Mutating a minibinder against an Endozoicomonas signal peptide protein

The target is a signal peptide protein from Endozoicomonas, possibly just one domain of it: MLRKVLLTASILIMPAISFANGYVGQWHTVNEDTKKAESLVTIWEEGDELKGKIERILDPEARDMVCEKCEGDKKNKKLEGLTFIWGMEKEGSQYDDGKILDPTSGKIYSASMKLIEKGEKLEVRGYLGFAMLGRTQVWVKAE

The starting binder is: GFKPQYEIDKEAIRKAMREAEEDLEAAEEYLREVEEVERIVREAYREAVERGGSEEDLKLIERLEEVLEVLEALKEFFRRQIEKLRNQ

A model of the two together, with the target as the first chain:
């Protein structure tokens, strides 16, 4: 007597889960000495990576500055609109192994990012080597 | 805006030193990275000296001198680890 076990194929209908990426959006860079916003930065996803651009420079006297010391396709590009963060790869709850360009010097550093204070602030680190040498800035979510 | 200040990450250094204690390939890679960072820092140092004069430049020069001392110590450490591990 053949025992047929009917395996009911339960179709697991998993809802499409859309998560807002708390890194994506607009951020103010903040001067550490004056505590004033200096620029507006837009961060977005491109594939699995984050990119960032200078959306606006808040000092009208600096608004028309260009990256004189940049190399390649960024040489003499206007700082407003310049993509200066790229290649940010998700690593756990943060992003790492990216690049950040300093538009003043034209120098490119490795970069990492971490959301802090319940996503209201963004810790941005530019570094050299195995992260032995770097600088950390804290940006504030813009409205 | 976006200029970095050359801050030393002591925990990253300690981690690299621990990894290099038993891993020759890691020690060799870390030495190459320290040497590359040293070239970058020496260039920044020369540029700051050439500008000279401002309080900001003088503080930067002092910081870069401190960084160069750390980089020299790291080069010496990784060279010794490489020699040690090659002789085992």
């Amino acid at each position: 007597m053949l025992r047929k076990v009917l395996l009911t194929a339960s179709i697991l209908i998993m809802p499409a889960i859309s998560f807002a990426n708390g890194y994506v959006g607009q951020w103010h860079t903040v001067n550490e000495d004056t505590k004033k916003a200096e620029s507006l930065v837009t961060i977005w996803e491109e594939g699995d990576e984050l990119k960032g651009k200078i959306e606006r420079i808040l000092d009208p006297e600096a608004r028309d500055m260009v990256c004189e010391k940049c190399e390649g396709d960024k040489k003499n590009k206007k700082l407003e609109g310049l993509t200066f963060i790229w290649g940010m790869e998700k690593e756990g709850s943060q992003y790492d192994d990216g690049k950040i360009l300093d538009p003043t010097s034209g120098k490119i550093y490795s970069a990492s990012m971490k959301l802090i204070e319940k996503g209201e602030k963004l810790e941005v680190r530019g570094y050299l080597g195995f992260a032995m040498l770097g600088r950390t800035q804290v940006w504030v979510k813009a409205e | 805006g976006f200029k970095p200040q050359y801050e030393i990450d002591k925990e990253a250094i300690r981690k690299a030193m621990r990894e290099a204690e038993e891993d020759l390939e890691a020690a060799e890679e870390y030495l190459r990275e320290v040497e590359e960072v040293e070239r970058i820092v020496r260039e920044a140092y020369r540029e700051a000296v050439e500008r000279g004069g401002s309080e900001e430049d003088l503080k930067l020069i002092e910081r870069l001198e401190e960084v160069l001392e750390v980089l020299e110590a790291l080069k010496e450490f990784f060279r010794r680890q490489i020699e040690k591990l090659r002789n085992q």

All structures and binding effects here come from a computer model rather than from measurements.

What happens to affinity when the binder takes F to Y at position 2, K to E at position 3 and V to A at position 34? Predicted affinity falls, so the starting design remains the reference, the best so far. In its N-terminal loop, F2 rests against target F84, P103 and W139, and the K3 backbone hydrogen-bonds to target R135. In helix 2, V34 touches target F130 and M132. None of the replacements holds a steady contact, and any of them could be responsible.

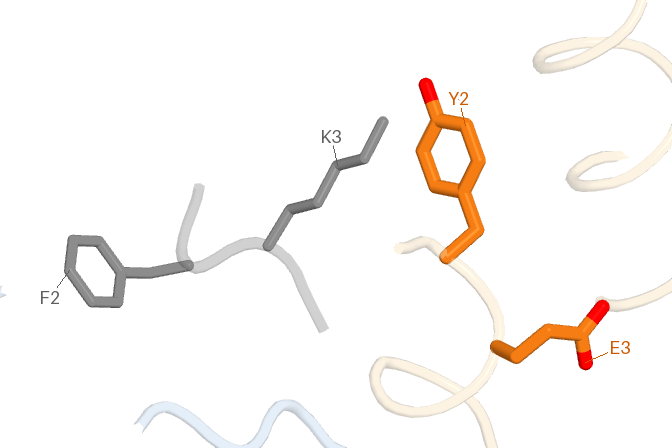
F to Y at position 2 and K to E at position 3, old binder overlaid on the new pose, with old side chains gray, new ones orange and no target residue (blue in close-ups) near enough to draw. Only one of the repeated predictions is pictured each time, with dashes for its possible hydrogen bonds; the text goes by what most predictions agree on, which may be fewer bonds.

Is A to M at position 44 an upgrade or a downgrade? A predicted downgrade. A44, in helix 2, has no steady contact to lose, yet with methionine the model cannot place the binder confidently. The contacts don't explain why.

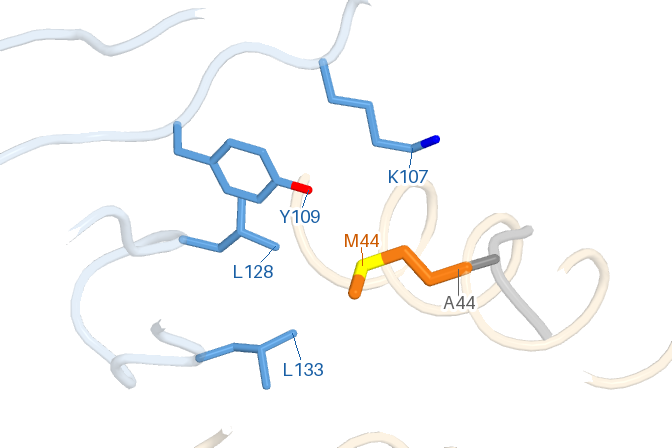
A to M at position 44, with target K107, Y109, L128 and L133.

Up, down or flat: binding after Q to L at position 5, Y to F at position 6 and D to Y at position 9? Sharply down in the prediction, with no reliable pose. In the reference loop, Q5 lies against target R135, Y6 only grazes the target, and D9 forms a salt bridge with target R125 and a backbone hydrogen bond with target M132. Tyrosine cannot supply that negative charge, which may be part of the cost.

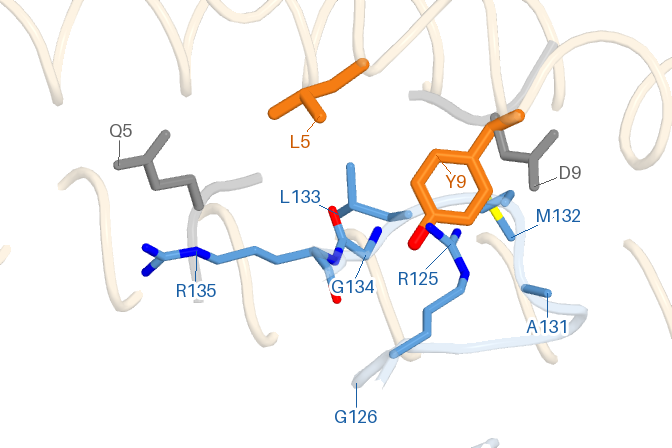
D to Y at position 9 and Q to L at position 5, overlaid on the earlier pose, with target R125, M132 and R135.

Is it worth trying F to W at position 2, I to F at position 8 and E to K at position 43? Probably not; binding is predicted to fall steeply, and the pose becomes uncertain. Larger rings replace F2 and I8, which touches target L133. E43 in helix 2 barely reaches target K107, but a lysine could bring like charges together. The three effects can't be separated.

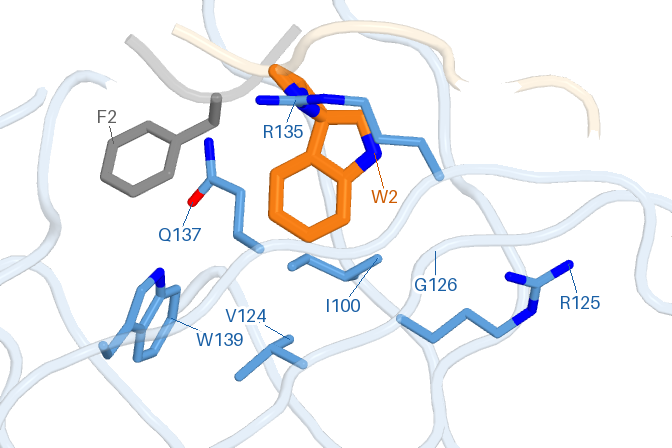
F to W at position 2, with target I100, R135, Q137 and W139.

How does affinity respond to P to V at position 4, Q to Y at position 5 and V to E at position 37? Predicted affinity drops a long way, leaving no trustworthy pose. P4 sits against target Y109 and Q5 against target R135, while V37 in helix 2 meets target L128, M132 and L133. A charge on that greasy patch is a plausible culprit, though it isn't tested alone.

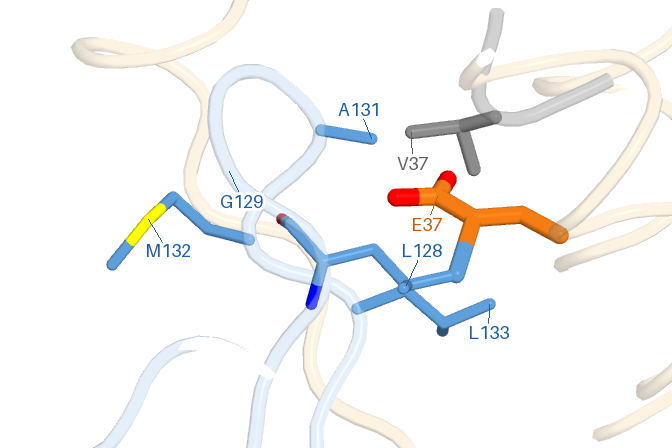
V to E at position 37, with target L128, M132 and L133.

For binding, is P to L at position 4, A to F at position 12 and E to D at position 33 a step up or down? A step down, the model says, and the placement is unsure. Besides losing its proline, the binder gains a big ring in helix 1, where A12 touches target A131. E33 in helix 2 hydrogen-bonds to the backbone of target F130, and the shorter aspartate may not reach.

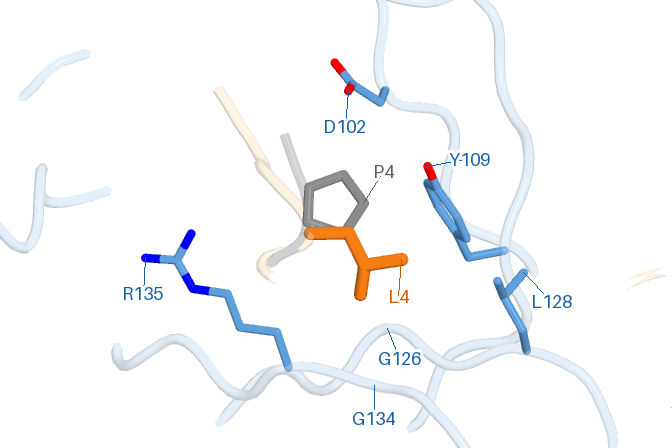
P to L at position 4, with target D102, Y109 and R135.

Up, down or flat after E to Q at position 33 and A to M at position 44? Up, by prediction, and this becomes the reference. Q33 keeps glutamate's length without its charge, retains the hydrogen bond and adds packing against target F130. M44 reaches target K107. Elsewhere, binder Y6 picks up target R135, and binder G1 loses a backbone hydrogen bond to target E38. Since M44 alone fares worse, the gain seems to need Q33, by itself or in partnership.

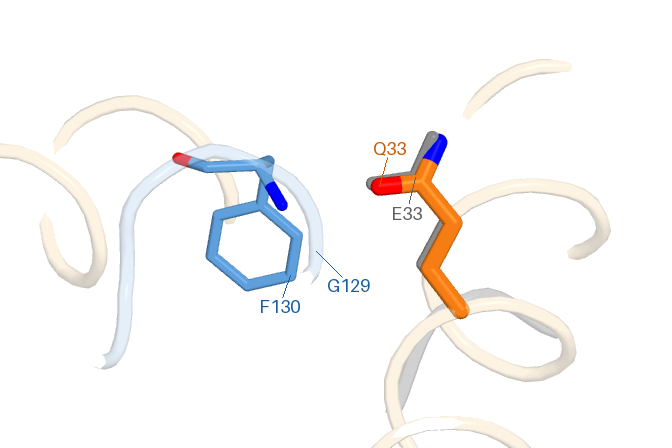
E to Q at position 33, with target G129 and F130.

What about G to L at position 1, F to W at position 2 and P to M at position 4: worth it? Probably, yes. A gain is predicted, and all three are carried forward. In the outgoing reference, G1 and P4 have no steady contacts and F2 merely brushes target N31. Now the L1 backbone bonds to target E38, and W2 spreads across target I100, D102, Y109, G126, R135 and Q137. M4 touches target Y109 and G134 and bonds through its backbone to target D102.

Binder Y6 trades target R135 for packing and a hydrogen bond with target Y109. Binder D9 regains its salt bridge, while binder E43 loses one to target K107. Larger side chains appear to anchor the loop together, although W2 also features in an earlier losing combination and cannot take sole credit.

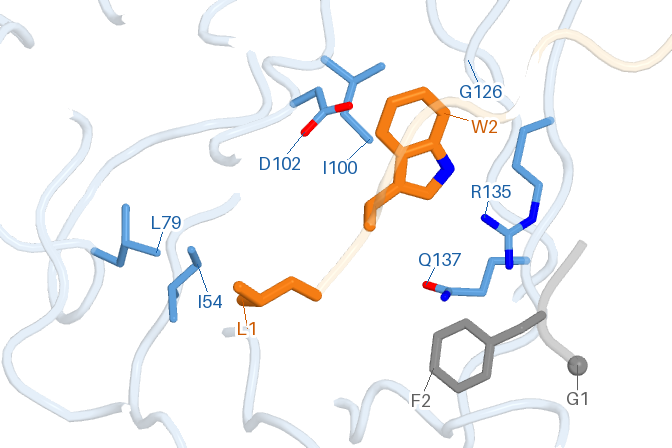
F to W at position 2 and G to L at position 1, old binder overlaid on the new pose, with target I54, I100, D102 and R135.

What happens to affinity with E to S at position 7, I to V at position 8 and V to A at position 37? It is predicted to fall heavily. S7 keeps the backbone pairing with target G134 and adds a hydrogen bond, and V8 grazes the target as I8 does. A37 keeps target L128 but loses M132, and the contacts of binder W2 and M4 shift. Thinner hydrophobic cover may outweigh the extra bond.

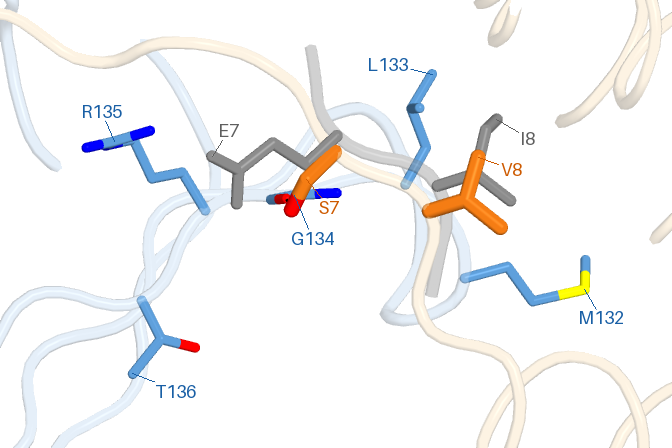
E to S at position 7 and I to V at position 8, with target M132, L133 and G134.

Is E to Q at position 47 with L to F at position 74 an upgrade or a downgrade? A large predicted downgrade. Neutral Q47 in helix 2 loses the salt bridge to target K107, and F74 in helix 3 loses leucine's faint touch on target M132. Binder V37 gains target L133, but binder M4 lets go of target D102 and G134. The missing charge pair could matter, as could disturbed packing between the helices.

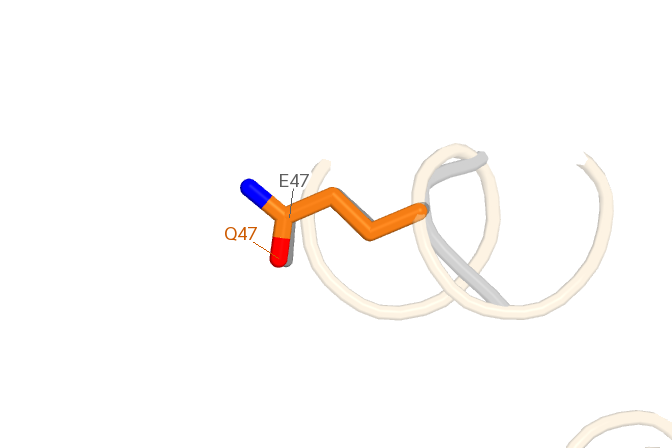
E to Q at position 47, old binder overlaid on the new pose, with no target residue near enough to draw.

Up, down or flat after A to I at position 12? Up in the model, giving a new reference. Alanine touches only target A131, whereas isoleucine also reaches F130 and M132. This mutation comes alone, so the credit is its own, probably for covering more of a hydrophobic loop. The earlier phenylalanine may have been too bulky, or let down by its companions.

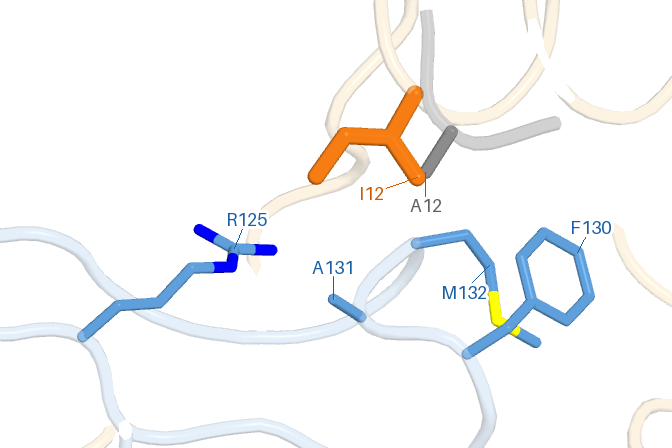
A to I at position 12, with target F130, A131 and M132.

Is V to T at position 34 worth making? Not for binding; no real change is expected. Valine packs against target F130, while the similarly shaped but more polar threonine only skims F130 and M132. This contact seems to tolerate some loosening.

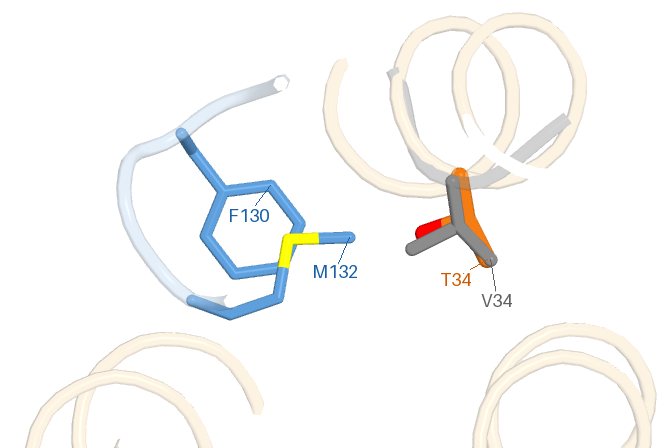
V to T at position 34, with target F130 and M132.

What does affinity do with K to E at position 10 and E to D at position 56? Predicted affinity holds steady, and the reference stays. These positions, in helices 1 and 3, have no steady target contact before or after, which likely explains why even a charge reversal passes unnoticed.

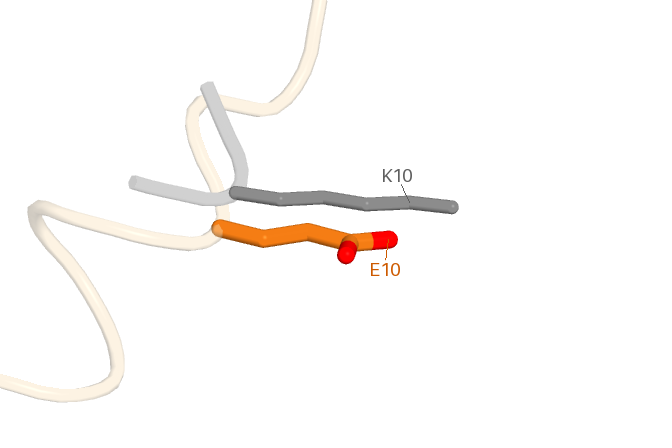
K to E at position 10, with no target residue near enough to draw.

Is K to M at position 3 with L to A at position 74 an upgrade or a downgrade? A big downgrade, as modelled. K3 lies against target D102, a suitable neighbour for a positive charge, and bonds through its backbone to target R135. M3 swaps both for target Y109, and A74 makes no steady contact. Binder L1 loses target E38, while binder W2 exchanges target Y109 and G126 for W139. The loop seems to slip, though either mutation could be the cause.

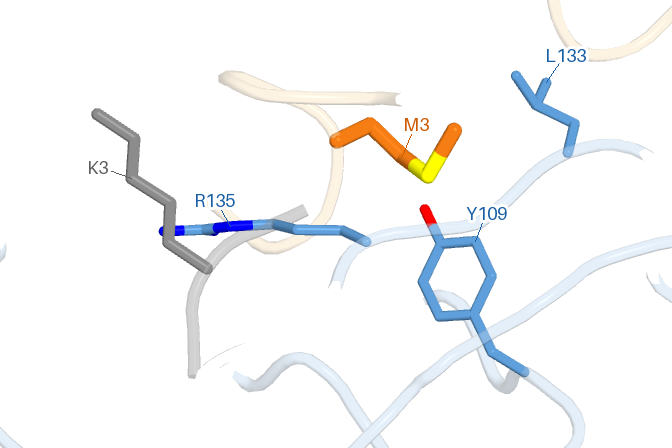
K to M at position 3, old binder overlaid on the new pose, with target Y109, L133 and R135.

Up, down or flat after I to L at position 8, A to S at position 16 and V to I at position 37? Flat in the prediction, so none is kept. L8 still meets target L133, and S16 in helix 1 still meets target F130. I37 adds target G129 to valine's L128 and M132. These modest swaps largely preserve the packing.

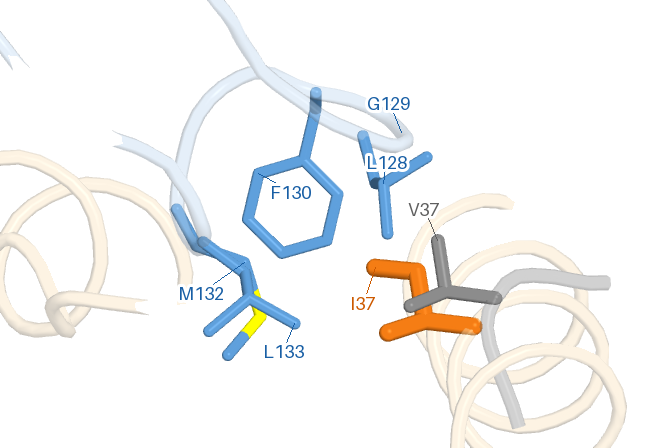
V to I at position 37, with target L128, G129 and M132.

Is it worth trying L to N at position 1, E to I at position 7 and V to L at position 37? Probably not; predicted binding falls sharply and no convincing pose emerges. In the reference, L1 bonds to target E38 and packs against target I54, E7 pairs its backbone with target G134, and V37 covers target L128 and M132. Polar asparagine may suit I54 poorly, and leucine branches differently from valine, but neither effect is isolated.

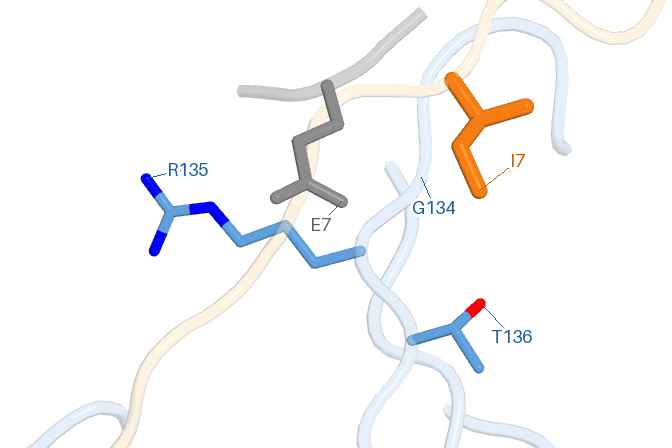
E to I at position 7, with target G134, R135 and T136.

The best design overall comes from the round that introduces I12, and also carries L1, W2, M4, Q33 and M44. It is predicted to bind far better than the start, with a confidently modelled interface: LWKMQYEIDKEIIRKAMREAEEDLEAAEEYLRQVEEVERIVREMYREAVERGGSEEDLKLIERLEEVLEVLEALKEFFRRQIEKLRNQ

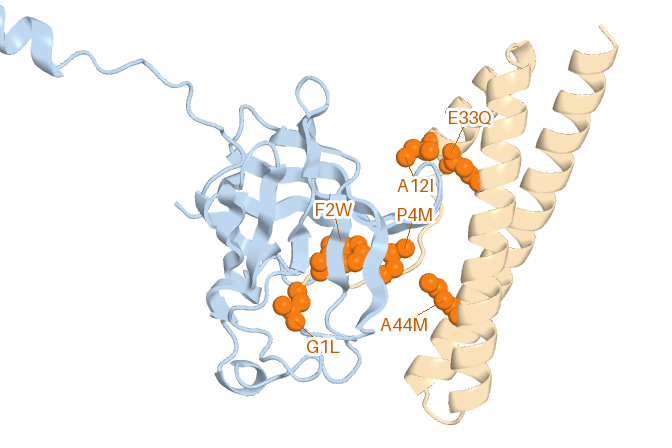
The final complex, with the target pale blue, the binder pale orange and side chains that differ from the start as orange spheres.

The predictions favor a binder whose N-terminal loop runs along the target's strands, with large hydrophobic side chains at positions 1, 2 and 4, lysine at 3 and tyrosine at 6 beside target Y109. The backbone at binder positions 7 and 9 pairs with target G134 and M132.

They also favor hydrophobic cover for the target's stretch from L128 to L133: isoleucine at binder position 12, the clearest single gain, and valine or isoleucine at 37, supported by I8, I13 and Y30. Binder Q33 bonds to the backbone of target F130, while binder M44 and a negative charge at 47 meet target K107.

The things to avoid are less certain, since they come mostly from combined mutations. Predicted binding suffers in variants that put glutamate, alanine or leucine at binder position 37, shorten the side chain at 33, replace L74, or give up the charge of K3, D9 or E47.